Biochemist: The target is a bacterial polymerase nucleotidyl transferase domain-containing protein.

Target sequence: MNTKLKSLLEELKAGLQSRHGSRLHGVYLYGSYARDEESRDSDVDVLIVLDAIPSYAAEVDRTGALIAALSLKYSVSISRVFVSQRDWTQGQSPFLLNAREEAIAA

Starting nanobody: QVQLQESGGGLVQPGGSLRLSCAASGSISSIYATGWYRQPPGKQREWVATIDKDGITDYADSVKGRFAISRDNAKNTVYLQMNDLKPEDTAVYYCNAYTEYKQSWGQGTQVTVSS

The predicted pose of the binder on its target:
């Protein structure tokens, strides 16, 4: 993981910790950046594990400013997905199976 | 769509000040953050400052303490106050708005710092 990406993920994790507190169970890099297969136009794919997600739209809104500010600062596109702790540990969808296999803890 | 119009550039002596404006129109309620970038002659575009919709600001090390980003919500305008200008601040300054996971750019405004 290069220095720019490491700094981005550290700031992202700190910002998420400030917003979610004890609800935050993990932040993971996945996708092409986790596989070292990224191109110039690849999104930085981030999976955010929370205790529970009663409203997905609310979590999108809660993090929108943070994601936008870091995307601008680091000149990348950050794509985030929220997953409950239960789904992260037990979910059997093709997405979750693949994400757990390649994910790197931020 | 968001449209951005920069203004306020010009010629200034070292040590001088300028205030850049970035007026937004269109789907402005979808803006999560606005940033300023600059492209010095013969160099790549570089990030300068950001203000998010909650008012949190951040700055590149090269301008911290000299530049201040602010927002006037009534005018849908973001400002970059540039103080203690140096010749190395010479660049075309661009405003950028992050909306709906995409970016909208203005046309740029020239700032020239020369004695």
């Amino acid at each position: 993981m290069n220095t720019k990406l490491k700094s981005l993920l550290e700031e992202l994790k700190a910002g998420l910790q400030s917003r979610h507190g004890s609800r935050l169970h993990g932040v993971y890099l996945y996708g092409s950046y986790a596989r070292d297969e990224e191109s110039r136009d690849s999104d930085v794919d981030v999976l955010i594990v929370l205790d529970a997600i009663p409203s997905y739209a609310a979590e999108v809104d809660r993090t929108g400013a943070l994601i936008a500010a870091l995307s601008l600062k680091y000149s990348v596109s950050i794509s985030r997905v929220f997953v409950s702790q239960r789904d992260w540990t037990q979910g059997q969808s093709p997405f979750l199976l693949n994400a757990r296999e390649e994910a790197i803890a931020a | 769509q968001v449209q951005l119009q920069e203004s306020g550039g010009g010629l200034v002596q070292p040590g001088g000040s300028l205030r850049l404006s970035c007026a937004a129109s269109g789907s402005i309620s979808s803006i999560y953050a606005t940033g300023w970038y600059r492209q010095p002659p013969g160099k790549q575009r570089e990030w300068v400052a950001t203000i998010d919709k909650d008012g949190i600001t951040d700055y590149a090390d090269s301008v911290k303490g000299r530049f201040a980003i602010s927002r006037d919500n009534a005018k849908n305008t973001v400002y970059l106050q540039m103080n203690d200008l140096k010749p190395e601040d010479t660049a075309v300054y661009y405003c950028n708005a992050y909306t709906e996971y995409k970016q909208s750019w203005g046309q740029g405004t020239q700032v020239t710092v020369s004695s």

Structural biologist: Both the complexes and the binding outcomes are computed predictions, not measurements.

Biochemist: Numbering each chain sequentially, the first mutant is Y98F, in the nanobody's CDR3. Y98 rests against A68, S71 and L72 on a target helix. What's the predicted binding verdict?

Structural biologist: Unfavorable: weaker predicted binding, so we keep the starting design. F98 touches the same residues, and the nanobody's A33 even gains contact with target A69. The swap removes only a hydroxyl, and the contacts don't explain the loss.

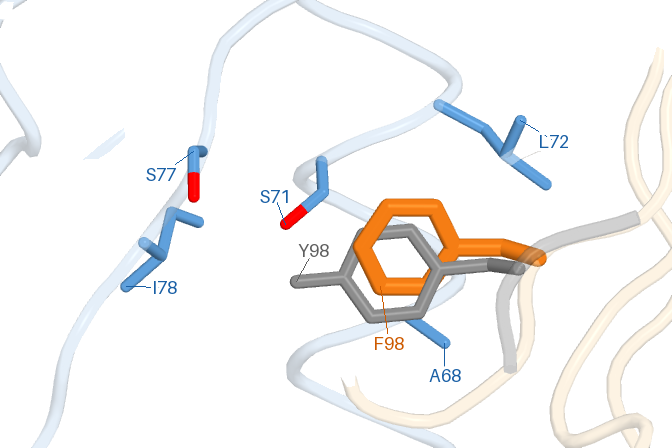
Y98F near target A68, S71 and L72, with the old side chain gray, the new one orange and target residues blue. Each close-up shows one of several predicted models, with close polar atoms joined by dashes; the text counts only contacts that most of the models share.

Biochemist: In CDR2, D52 lies against target A65. Would moving to the D52N mutant improve our hit?

Structural biologist: No, it's a large predicted setback, and the model cannot place the nanobody with confidence. Asparagine is about the size of aspartate but neutral, so the charge or its hydrogen-bonding pattern may matter.

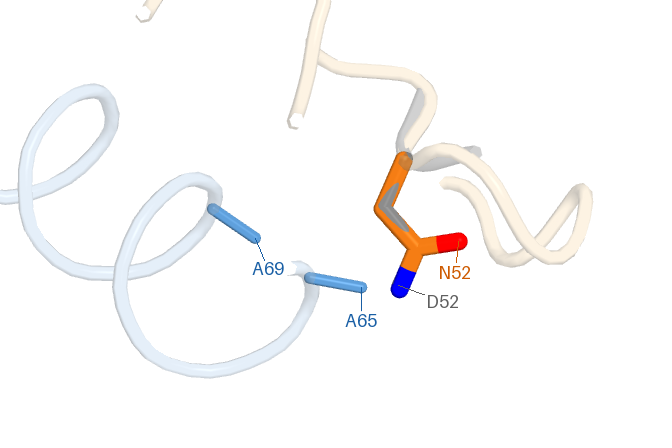
D52N laid onto the earlier design's pose, beside target A65 and A69.

Biochemist: A33, in CDR1, touches target A68. Should A33S go into the affinity-maturation round?

Structural biologist: No, it's predicted to undermine binding badly, and no reliable pose emerges. Serine brings a hydroxyl to a contact between methyl groups, where it would probably shed water without finding a hydrogen-bond partner.

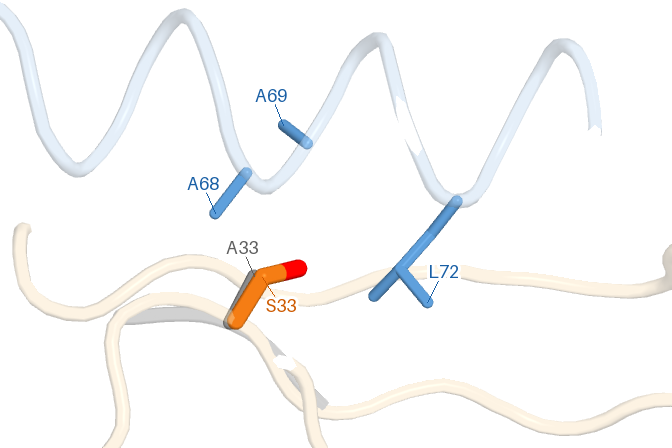
A33S overlaid on the earlier design's pose, with target A68, A69 and L72.

Biochemist: Back to Y98 and its contacts with target A68, S71 and L72. What's the verdict on Y98M?

Structural biologist: Favorable: stronger predicted binding, making this the best design so far. M98 keeps those partners, and A33 reaches target A69. That extra contact also appears with phenylalanine, so it can't explain the gain alone. A flexible, nonpolar chain may simply fit the helix surface better than a rigid ring.

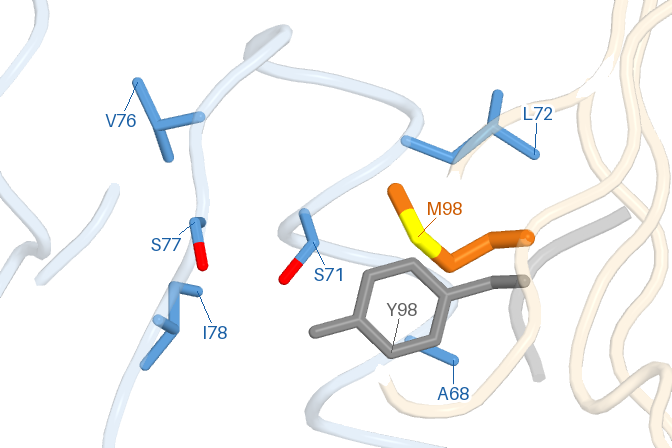
Y98M with target A68, S71, L72 and V76 to I78.

Biochemist: N96, also in CDR3, sits against target L72. Would adding N96F improve on our M98 design?

Structural biologist: No, it's a major predicted setback, leaving no trustworthy pose. A hydrophobic partner for leucine is chemically reasonable, but the ring is probably too bulky for the space.

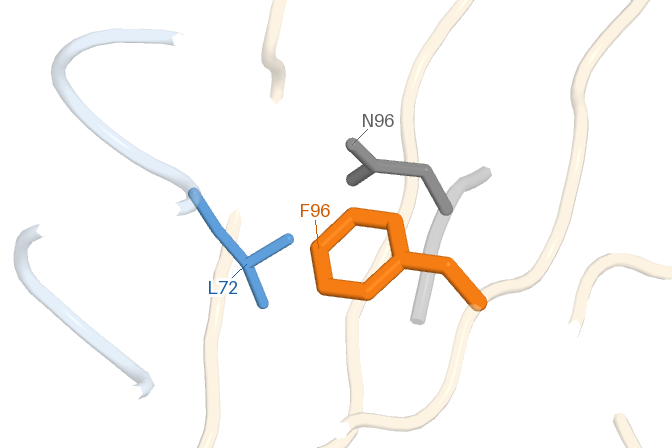
N96F beside target L72.

Biochemist: D52E lengthens the acid that touches target A65. Should it go forward to maturation?

Structural biologist: No, it appears to weaken binding greatly in the model. E52 forms a salt bridge with target R19 and touches A65 and A69. The nanobody's Y37 gains a hydrogen bond to target S75 and its Q103 meets L72, while its K53 loses A65. The longer side chain may shift the nanobody into a poorer fit. Keeping the charge isn't enough, and new contacts don't guarantee a gain.

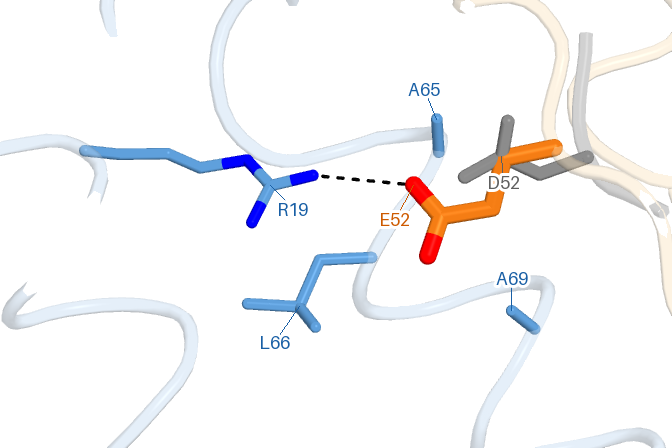
D52E with target R19, A65, L66 and A69.

Biochemist: The nanobody's G35 only grazes target L72. What's the verdict on G35L?

Structural biologist: Unfavorable: much weaker predicted binding, with no convincing placement on the target. Glycine has no side chain, and that vacancy may be what lets L72 nestle into the nanobody.

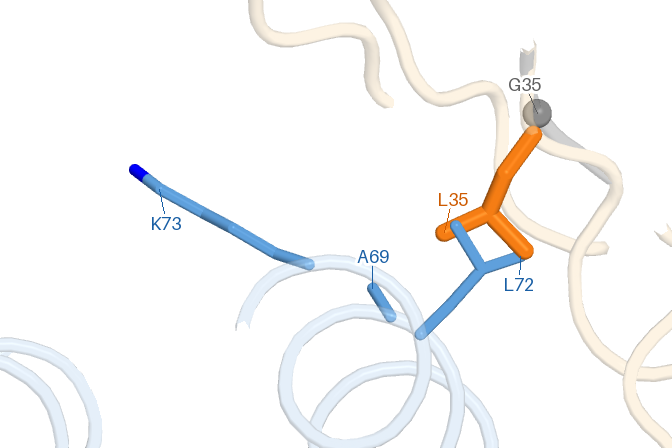
G35L laid onto the earlier design's pose, near target A69, L72 and K73.

Biochemist: In the best design so far, Y32 of CDR1 covers target G64 and A68. Would switching to Y32L improve our hit?

Structural biologist: Yes, it's a predicted improvement, so L32 is carried forward with M98. Leucine touches the same residues. Glycine and alanine make a low, nonpolar stretch of helix, which leucine plausibly covers more snugly than the larger tyrosine.

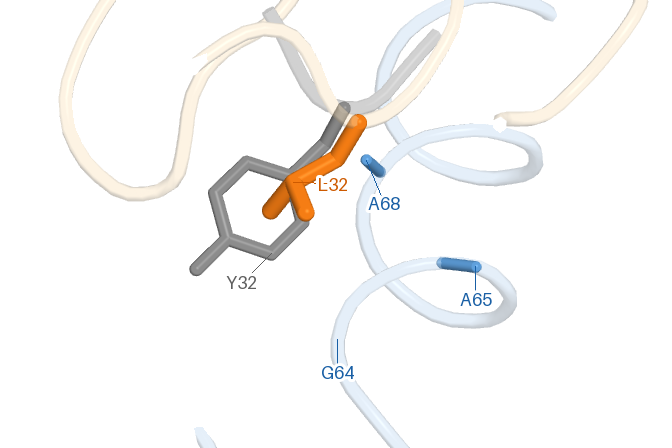
Y32L against target G64, A65 and A68.

Biochemist: L32V shortens that new side chain over target G64 and A68. Does it belong in the maturation round?

Structural biologist: No, predicted binding falls sharply and the pose becomes uncertain. Valine is shorter and branches next to the backbone, so it may fail to reach the helix or may distort the loop. Being nonpolar doesn't seem sufficient here.

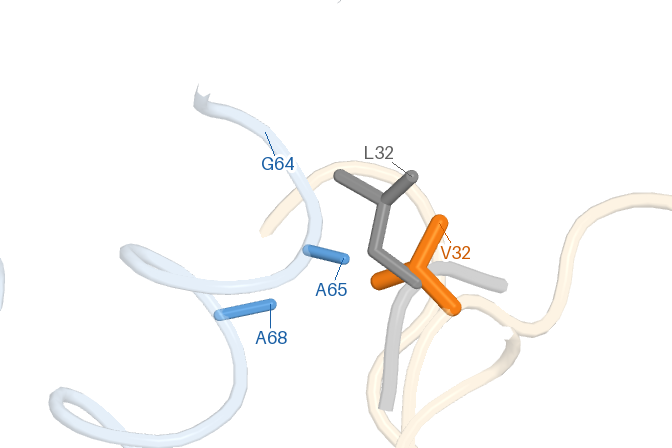
L32V with target G64, A65 and A68.

Biochemist: D52L puts a nonpolar residue where the aspartate meets target A65. What's the verdict?

Structural biologist: Unfavorable: far weaker predicted binding, and no dependable pose. With asparagine and glutamate also faring poorly, I infer that the position needs both a short side chain and a negative charge. Aspartate might help shape CDR2, though its contact with alanine doesn't reveal that.

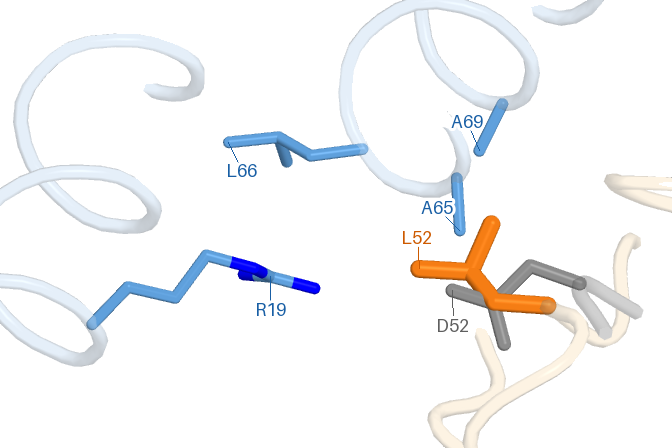
D52L near target R19, A65, L66 and A69.

Biochemist: M98 lies on target A68, S71 and L72. Now that L32 is present, would reverting with M98Y improve our hit?

Structural biologist: No, it's a predicted setback. Tyrosine meets the same residues, so the difference is presumably how well it fits them. Methionine is preferred with either tyrosine or leucine at position 32, and it stays.

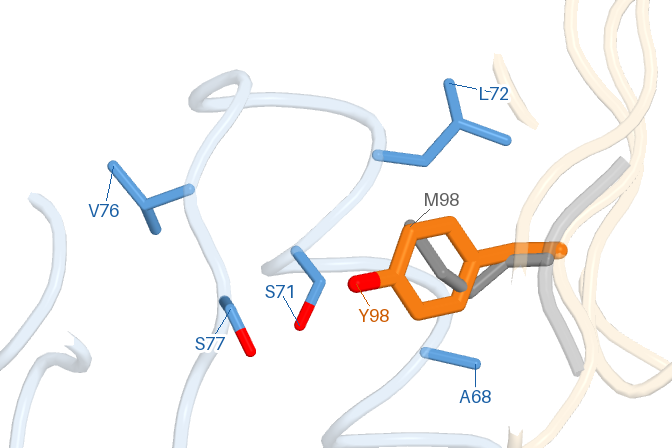
M98Y with target A68, S71, L72, V76 and S77.

Biochemist: G35M puts a flexible side chain at the glycine that skims target L72. Should we include it in maturation?

Structural biologist: No, it's expected to damage binding severely, and the model settles on no clear pose. Methionine bends more readily than leucine, yet neither is tolerated, which suggests there is little room here.

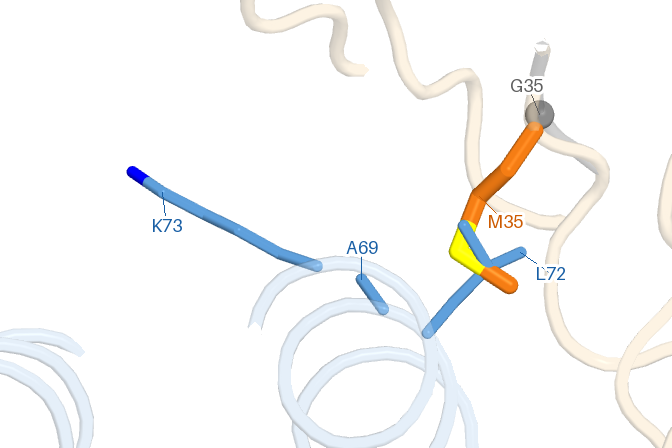
G35M overlaid on the earlier design's pose, with target A69, L72 and K73.

Biochemist: Return to N96, against target L72. What's the verdict on N96I?

Structural biologist: Favorable: stronger predicted binding, and it joins L32 and M98 in the best design so far. I96 keeps the L72 contact, although the nanobody's K53 loses target A65. Isoleucine probably gives the leucine a nonpolar partner without phenylalanine's bulk. Its branched shape also suits the strand leading into CDR3.

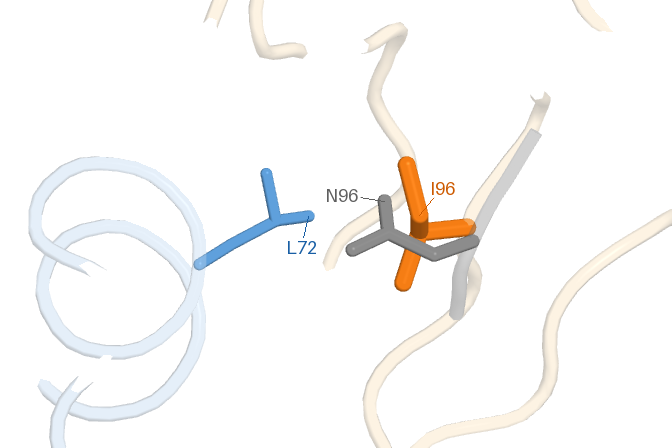
N96I beside target L72.

Biochemist: A33 now touches both A68 and A69 on the target. Would A33S improve our hit in this background?

Structural biologist: No, it's a predicted setback, though milder than before. S33 keeps both contacts, and the nanobody's K53 regains target A65. The improved interface may cushion the swap, but a hydroxyl still seems ill suited to those alanines.

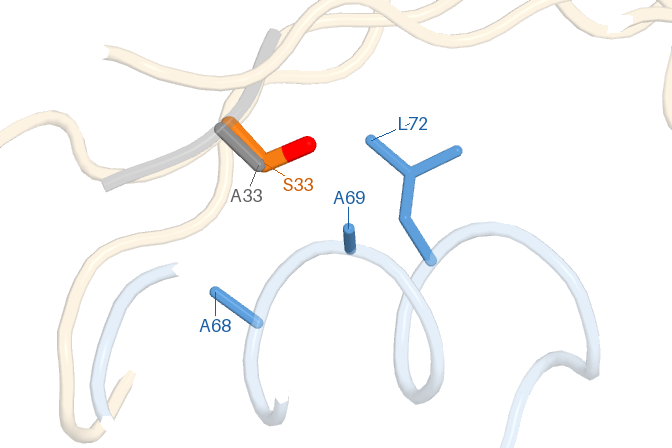
A33S with target A68, A69 and L72.

Biochemist: L32 covers target G64 and A68. With I96 in place, should the reversion L32Y go into maturation?

Structural biologist: No, it's predicted to undermine binding. Tyrosine touches target A65 as well as G64 and A68, yet leucine still comes out ahead. Fit apparently matters more than reaching another residue.

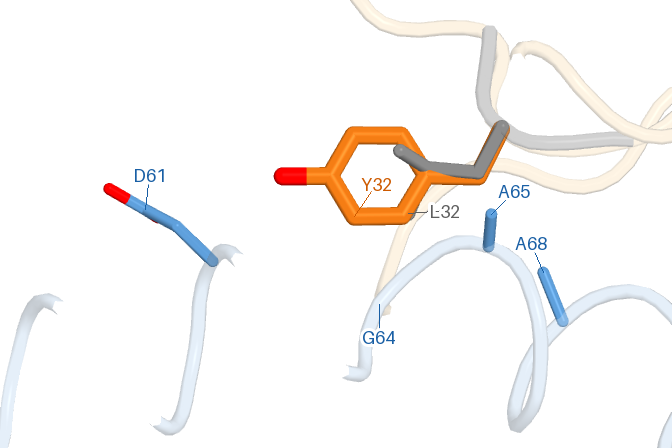
L32Y with target D61, G64, A65 and A68.

Biochemist: The nanobody's T34 makes only glancing contact with target L72. What's the verdict on T34P?

Structural biologist: Unfavorable: much weaker predicted binding. P34 brushes L72 just as lightly, so the contacts don't account for it. Proline restricts the backbone and lacks an amide hydrogen, which could disturb the strand and misplace its neighbors A33 and G35.

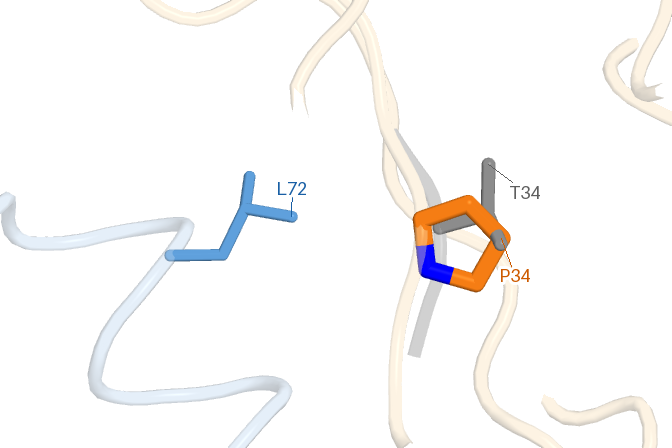
T34P near target L72.

Biochemist: Which design comes out best overall?

Structural biologist: The one combining Y32L, N96I and Y98M. Its predicted binding is far better than the starting design's, and its interface is modeled with confidence.

Final nanobody: QVQLQESGGGLVQPGGSLRLSCAASGSISSILATGWYRQPPGKQREWVATIDKDGITDYADSVKGRFAISRDNAKNTVYLQMNDLKPEDTAVYYCIAMTEYKQSWGQGTQVTVSS

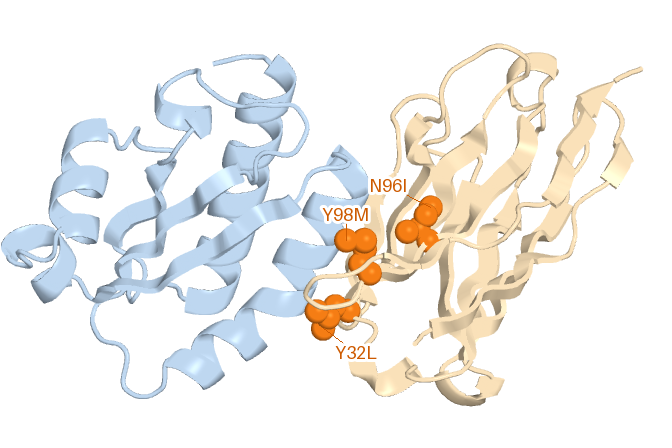
The whole final complex, with the target pale blue, the nanobody pale orange and side chains that differ from the start as orange spheres.

Biochemist: So what does this target want from a binder?

Structural biologist: The predictions favor close, nonpolar packing along the target helix from G64 to K73. Leucine at nanobody position 32 covers G64 and A68, and alanine at 33 meets A68 and A69. Isoleucine at 96 and flexible methionine at 98 both press on L72, with the methionine also reaching A68 and S71. Position 35 appears to need glycine's empty space, and position 52, against A65, specifically favors aspartate.

Other nanobody residues support that core in the model, though none is varied here, so their importance is uncertain. Y37 lies against target L72 and hydrogen-bonds to the backbone of L72 and K73, W47 rests on K73, and T50 meets A69. The nanobody's D54, D58 and E100 form salt bridges with target R19, K73 and R80, respectively, although D58 also sits near the like-charged target E11.

On the nanobody, the predictions argue against aromatic rings at 32, 96 and 98, valine at 32, a hydroxyl at 33, proline at 34, bulk at 35, and lengthening or neutralizing D52. They favor side chains sized to fit this helix over ones that merely touch more of it.